Student: The target is the ABM domain of human N-terminal EF-hand calcium-binding protein 2: QLVRQEMAVCPEQLSEFLDSLRQYLRGTTGVRNCFHITAVRLSDGFTFVIYEFWETEEAWKRHLQSPLCKAFRHVKVDTLSQPEALSRIL

The starting design is an 85-residue minibinder: SIFDKFTPEELVEMAKEALKEHGLKAKIEADLENGVIIVTYQDVDDANPDNAKEIEVIIEPVPSKPNSKLGYALISAIIIILEQQ

This is the structural model for those sequences.
């Protein structure tokens, strides 16, 4: 299961977003059924894409309910200029 | 992982060659201690460095499996760069 999240960050909220992103990456890297997680900051400096590689769809859905994912979601509400774009590839 | 048979330097050169096959010249600076890979790229025929674009790949610092993390990070960078074309 490959998950792609695209996030446009309000420039004035960039520092808060980056702090939360780093915590999210650190916590998600430790999750057993997550093979890999990478964030890419695009050339405009305010658009981010996260690729998440999950062993199964069920593992990813379980992750969505985790405190780690909920904490990151709360920060997204406060920092994104528009709703994130989420897609599953495969 | 499939990346374990390559050195970090080989992985970087493979990524640069993949981008070159798509008409892009790239400079890749990997700092796995800080969990950051900077890719700077532009059209191979463009001599003006002000036209170069830069993306930052962010991963967990000091990865326990550095070749695997670098390999996935470089694949992610290539995918994003090609999407932007």
């Amino acid at each position: 299961q490959l998950v792609r999240q695209e996030m446009a960050v309000c420039p004035e909220q960039l520092s808060e977003f980056l702090d939360s992103l780093r915590q999210y990456l650190r916590g998600t890297t430790g999750v057993r059924n997550c093979f890999h997680i990478t964030a890419v900051r695009l050339s405009d400096g305010f658009t981010f894409v996260i690729y998440e590689f999950w062993e199964t769809e069920e593992a990813w859905k379980r992750h969505l309910q985790s405190p780690l994912c909920k904490a990151f979601r709360h920060v997204k509400v406060d920092t994104l200029s528009q709703p994130e774009a989420l897609s599953r590839i495969l | 992982s499939i990346f374990d048979k390559f050195t970090p330097e080989e992985l970087v050169e493979m990524a640069k060659e993949a981008l070159k096959e798509h008409g892009l010249k790239a400079k890749i600076e990997a700092d796995l201690e800080n969990g950051v890979i900077i890719v700077t790229y532009q059209d191979v025929d463009d001599a003006n460095p002000d036209n170069a674009k830069e993306i930052e790949v962010i991963i967990e610092p000091v990865p326990s499996k550095p070749n695997s993390k670098l390999g996935y990070a470089l694949i992610s960078a290539i995918i994003i760069i090609l999407e932007q074309q």

How does it sit?

Tutor: Every structure and outcome here is computed, not measured. The binder's third strand pairs with a target strand, Glu56 and Ile58 making backbone hydrogen bonds to target Arg41 and Ala39. Its second helix lies across the target's sheet, with Tyr72 against target His36, Ile80 on a hydrophobic patch, and Glu83 in a salt bridge with target Arg4.

Student: In the binder, do isoleucine 55 to serine, glutamate 60 to leucine and tyrosine 72 to serine hurt or help?

Tutor: They are predicted to hurt badly. No reliable arrangement emerges, though the serines plausibly give up packing against target Val40, Leu42 and His36.

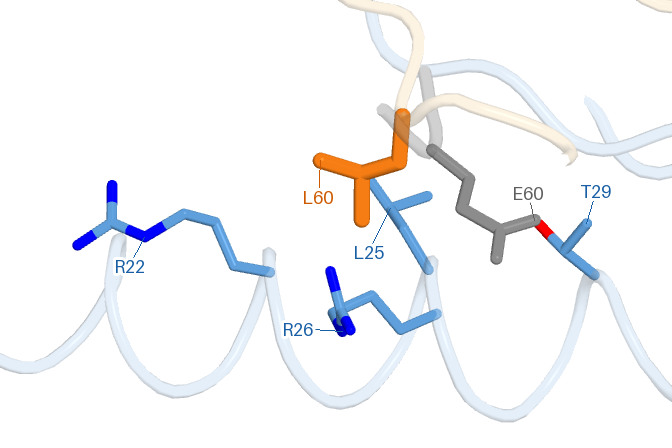
Glutamate 60 to leucine, old side chain gray and new orange, with target Arg26 and Thr29 in blue. In every panel, a dashed line is a polar contact in that particular model; the text counts only contacts that most of the models share.

Student: How do glutamate 56 to leucine, tyrosine 72 to histidine and isoleucine 80 to phenylalanine compare with the start?

Tutor: Expected binding is comparable, so the start stays. Leu56 loses a salt bridge to target Arg41 but keeps the backbone bond, His72 adds a hydrogen bond to target His36, and Phe80 covers the same patch as isoleucine.

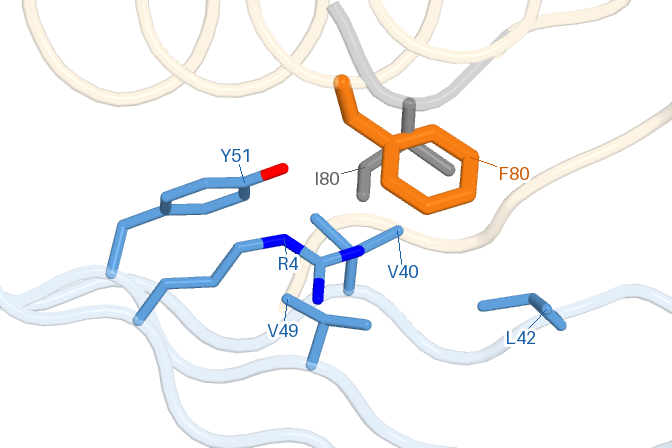
Isoleucine 80 to phenylalanine, with target Val40, Leu42, Val49 and Tyr51.

Student: Do glutamate 60 to asparagine and isoleucine 79 to valine weaken or strengthen binding?

Tutor: Neither; predicted binding is steady. Asn60 still rests on target Thr29, and position 79 only grazes target Tyr51 either way.

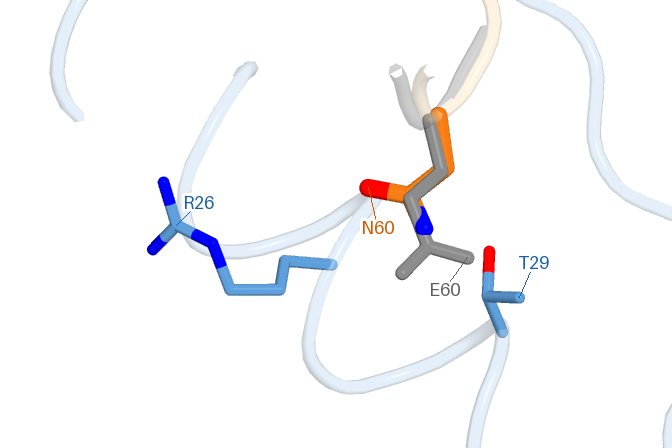
Glutamate 60 to asparagine, with target Arg26 and Thr29.

Student: Are isoleucine 55 to tryptophan and serine 76 to phenylalanine harmful or helpful?

Tutor: Very harmful, as modelled. Both keep their contacts and reach further, to target Ser43 and Leu2 respectively, so lost contacts don't explain it. The rings may be too bulky.

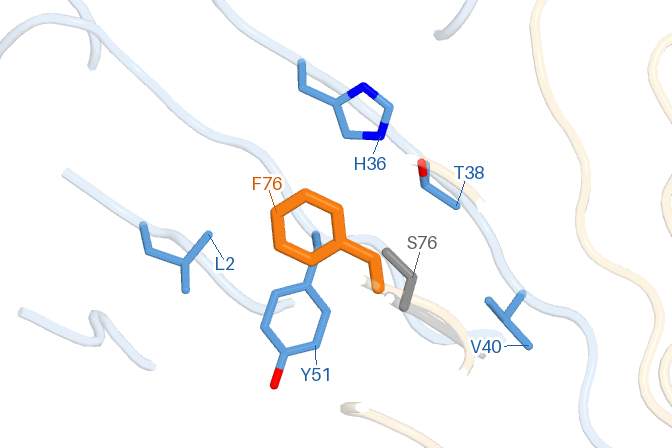
Serine 76 to phenylalanine, with target Leu2, His36, Thr38 and Tyr51.

Student: Do isoleucine 58 to leucine, tyrosine 72 to glutamine and isoleucine 79 to tyrosine hurt or help?

Tutor: They probably hurt predicted binding. Gln72 hydrogen-bonds to target His36 and Tyr79 meets target Tyr51, but Leu58 loses touch with target Leu25, which may suit isoleucine's shape better.

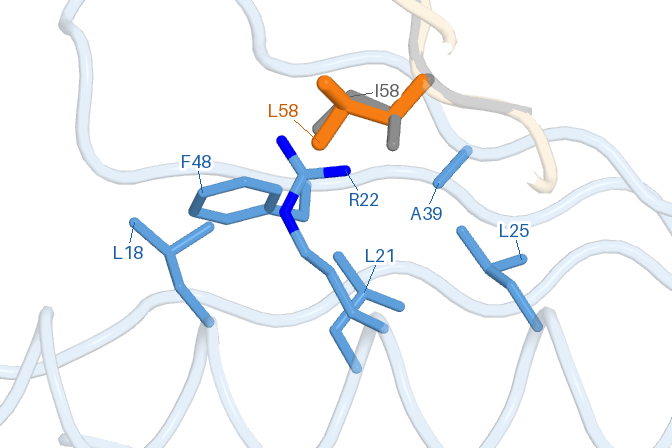
Isoleucine 58 to leucine, with target Leu25 and Ala39.

Student: What is expected from alanine 73 to asparagine with isoleucine 80 to lysine?

Tutor: Binding is expected to be greatly impaired. Asn73 gains hydrogen bonds to target His36 and Thr38, but Lys80 brings a positive charge onto the hydrophobic patch near target Arg4, which likely repels it.

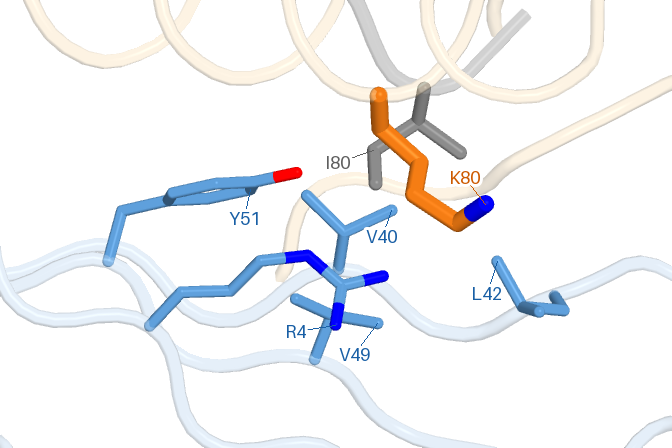
Isoleucine 80 to lysine, with target Arg4, Leu42 and Tyr51.

Student: Do isoleucine 58 to serine and isoleucine 80 to valine weaken or strengthen binding?

Tutor: They probably weaken it, by the prediction. Val80 keeps isoleucine's partners. Ser58 keeps its backbone bond but no longer packs against target Leu25 and Ala39, the likelier cost.

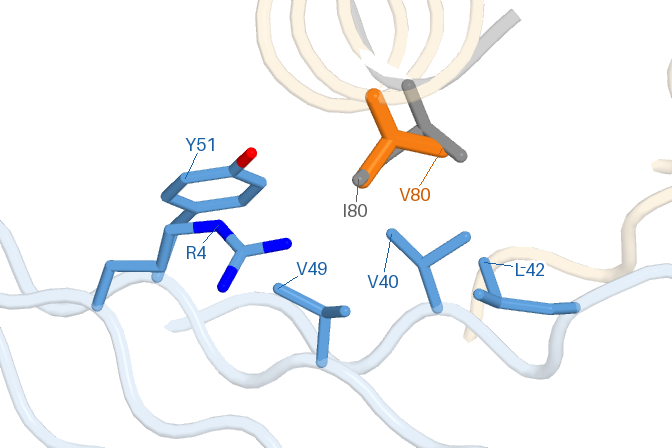
Isoleucine 80 to valine, with target Val40, Leu42 and Tyr51.

Student: Are tyrosine 72 to histidine, isoleucine 80 to tyrosine and glutamine 84 to leucine harmful or helpful?

Tutor: Harmful to the computed complex. Tyr80 loses target Val49, while position 84 stays peripheral. Since His72 is tolerated alongside Phe80, tyrosine's hydroxyl may suit this patch poorly.

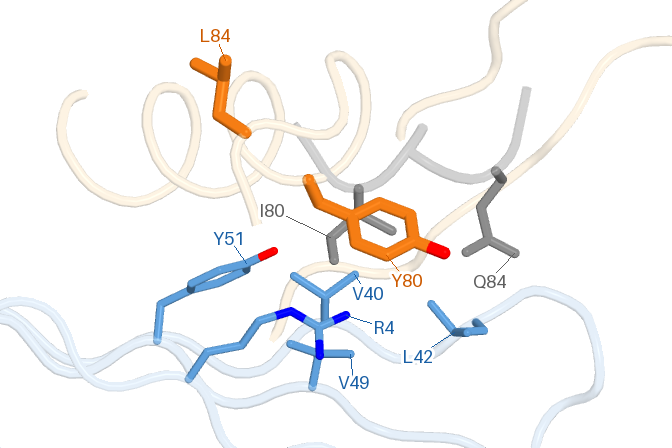
Isoleucine 80 to tyrosine and glutamine 84 to leucine, with target Leu42, Val49 and Tyr51.

Student: Do valine 57 to tyrosine and isoleucine 80 to asparagine hurt or help?

Tutor: They hurt severely in the prediction, leaving the binder's placement uncertain. Both original residues touch target Val40, where a bulky ring or a polar amide may fit badly.

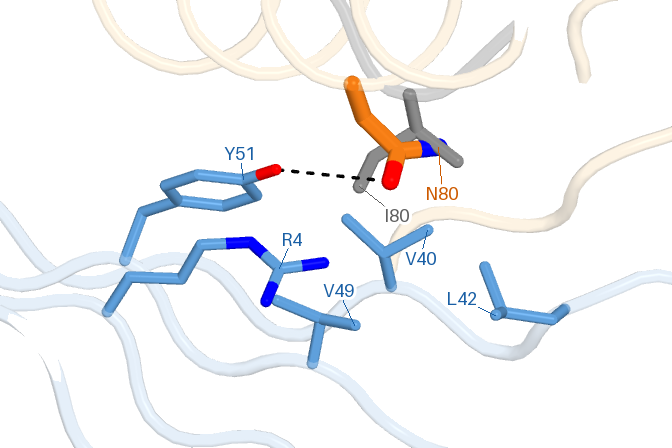
Isoleucine 80 to asparagine, with target Val40, Leu42 and Val49.

Student: How do lysine 53 to leucine, glutamate 56 to tyrosine and lysine 69 to leucine fare?

Tutor: Expected binding is far poorer, with no dependable structure to explain why. The lysines make little contact beforehand, whereas Glu56 pairs its charge with target Arg41.

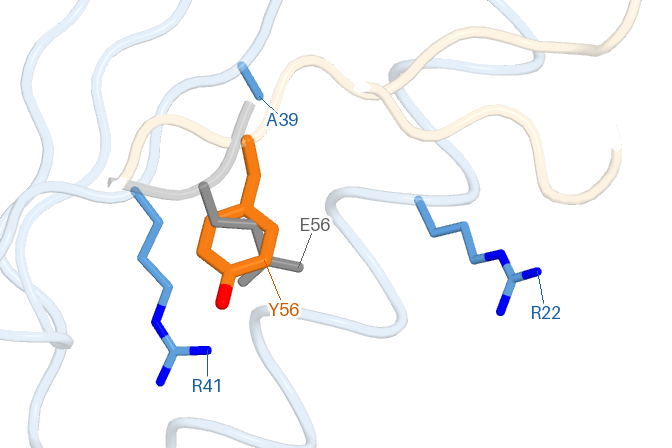
Glutamate 56 to tyrosine, with target Arg22, Ala39 and Arg41.

Student: Do lysine 53 to serine and glutamate 56 to tyrosine weaken or strengthen binding?

Tutor: They sharply weaken predicted binding, again without a trustworthy fit. Tyr56 is a suspect, although both rounds also replace Lys53. Leucine is tolerated at 56, so losing the salt bridge seems an insufficient explanation.

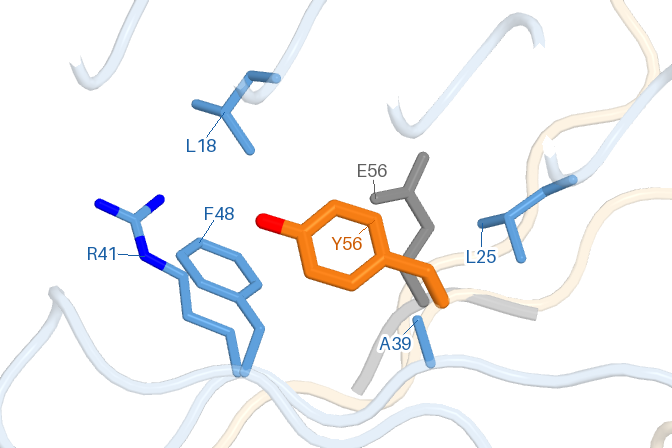
Glutamate 56 to tyrosine, the old binder laid onto the new pose, with target Ala39, Arg41 and Phe48.

Student: Are lysine 53 to histidine and tyrosine 72 to glutamine harmful or helpful?

Tutor: Helpful, as modelled, and this replaces the start as the best design so far. Gln72 keeps its packing against target His36 and adds a hydrogen bond. His53 remains marginal, but neighbouring Glu54 gains a backbone bond to target Ser43. Either substitution could be responsible.

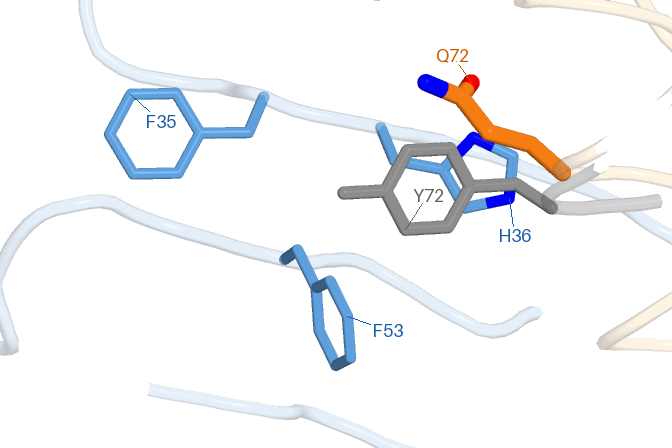
Tyrosine 72 to glutamine, with target Phe35, His36 and Phe53.

Student: From there, do glutamine 72 to asparagine and isoleucine 80 to alanine hurt or help?

Tutor: They help predicted binding slightly, and both carry forward. Asn72 keeps the bond to target His36 with a shorter side chain. Ala80 retains target Val40 and Tyr51 but loses Leu42 and Val49, so the contacts don't readily explain the gain.

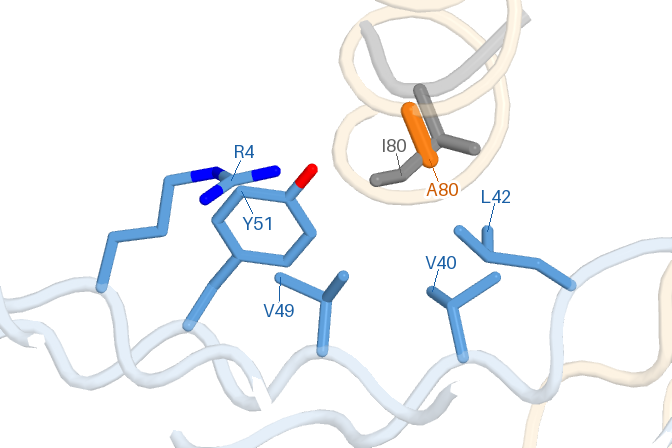
Isoleucine 80 to alanine, with target Val40, Leu42, Val49 and Tyr51.

Student: How do histidine 53 to proline, serine 76 to alanine and glutamine 84 to serine compare with that design?

Tutor: Binding is expected to fall steeply, and no clear complex forms in the prediction. Proline may distort the binder's pairing strand, and Ala76 removes a hydroxyl near target Thr38, but neither effect is isolated.

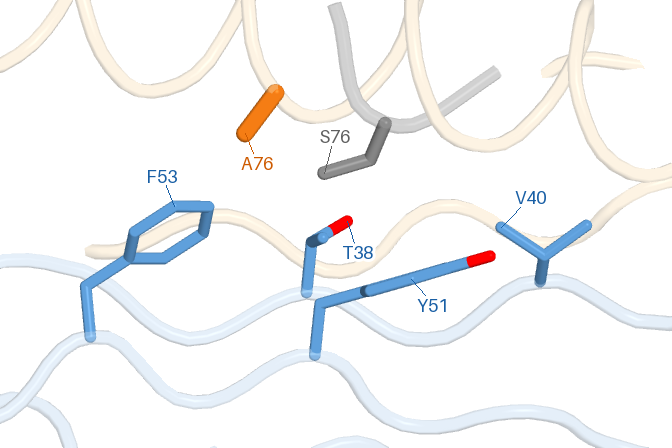
Serine 76 to alanine, with target Thr38 and Tyr51.

Student: Do serine 68 to tyrosine, alanine 73 to serine and serine 76 to valine weaken or strengthen binding?

Tutor: They strengthen computed binding slightly, and all are kept. Positions 68 and 73, previously marginal, now hydrogen-bond to the target's Phe35 backbone and Thr38 respectively. Val76 extends its packing from target Thr38 and Tyr51 to Phe53. The binder's Lys69 also engages, though Asn72 loses its hydrogen bond.

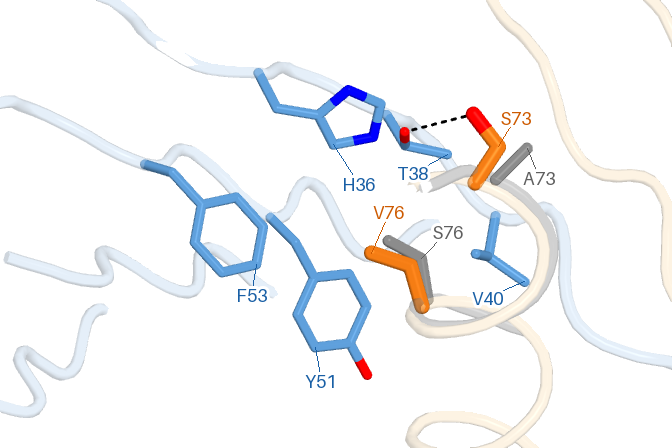
Serine 76 to valine and alanine 73 to serine, with target Thr38, Tyr51 and Phe53.

Student: Are lysine 69 to valine and serine 73 to leucine harmful or helpful?

Tutor: Harmful, by the prediction. Lysine lies against target His36 and bonds to the target's Ile37 backbone, and the shorter valine does neither. Leu73 has no hydroxyl to offer target Thr38.

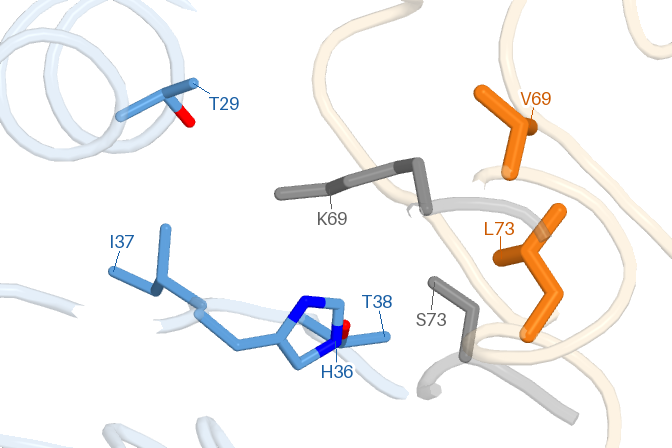
Lysine 69 to valine and serine 73 to leucine, with target His36, Ile37 and Thr38.

Student: Do valine 76 to histidine and glutamate 83 to tryptophan hurt or help?

Tutor: They hurt modelled binding greatly. His76 bonds to target Thr38 but loses target Phe53. Trp83 merely leans on target Arg4, giving up the salt bridge and a hydrogen bond to target Tyr51.

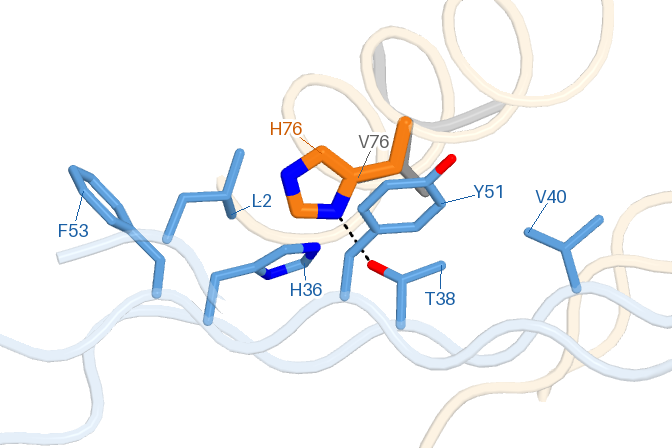
Valine 76 to histidine, with target His36, Thr38, Tyr51 and Phe53.

Student: What is expected from asparagine 72 to serine with serine 73 to tryptophan?

Tutor: Predicted binding is impaired relative to the best design so far. Ser72 still touches target His36, but Trp73 trades the hydrogen bond to target Thr38 for packing. The binder's Ile59 and Glu60 lose contacts, perhaps displaced by the ring.

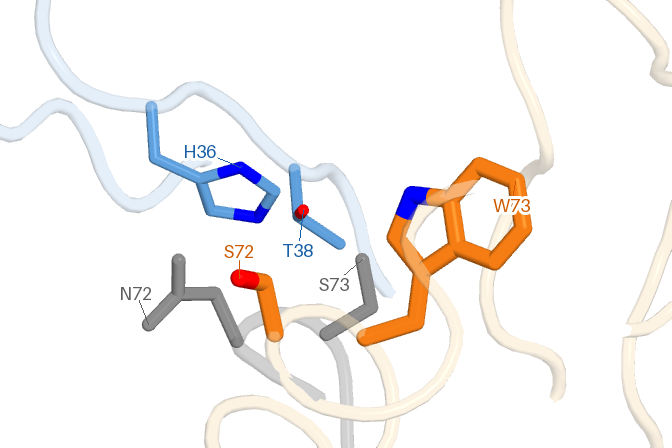
Serine 73 to tryptophan and asparagine 72 to serine, with target His36 and Thr38.

Student: Do serine 73 to tyrosine and glutamate 83 to lysine weaken or strengthen binding?

Tutor: They are predicted to weaken it. Tyr73 rests against target His36 and Thr38 without serine's hydrogen bond, and Lys83 reverses the charge that pairs with target Arg4.

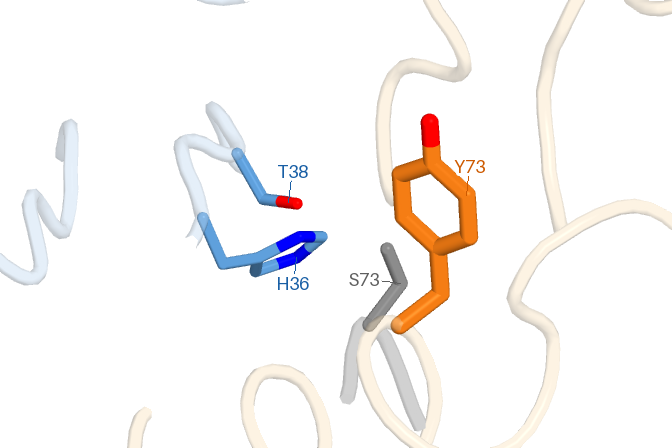
Serine 73 to tyrosine, with target His36 and Thr38.

Student: Which design is best overall?

Tutor: The one carrying His53, Tyr68, Asn72, Ser73, Val76 and Ala80: SIFDKFTPEELVEMAKEALKEHGLKAKIEADLENGVIIVTYQDVDDANPDNAHEIEVIIEPVPSKPNYKLGNSLIVAIIAILEQQ

It is predicted to bind far better than the start, with a confidently modelled interface.

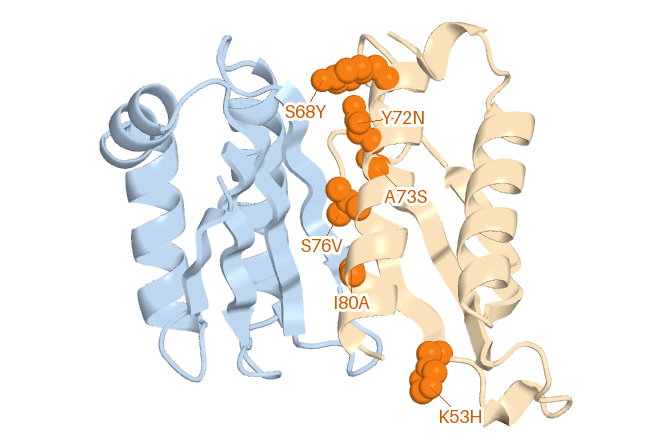
The final complex, target pale blue and binder pale orange, with side chains that differ from the start as orange spheres.

Student: So what does this target want from a binder?

Tutor: The substitutions come in groups, so single-position preferences are inferences. Along the strand, the predictions favor backbone pairing at 56 and 58, with hydrophobic Ile55 against target Val40 and Leu42, and Ile58 against target Leu25.

Along the helix, they favor hydrogen bonds from Tyr68 and Lys69 to the target's backbone, an amide at 72 beside target His36, and a small hydroxyl at 73 for target Thr38. Compact nonpolar residues at 76 and 80 suit the surface around target Tyr51, and an acid at 83 complements target Arg4.

They disfavor bulky residues at 73 and 76, lysine, asparagine or tyrosine at 80, tyrosine at 56, proline at 53, and giving up the negative charge at 83.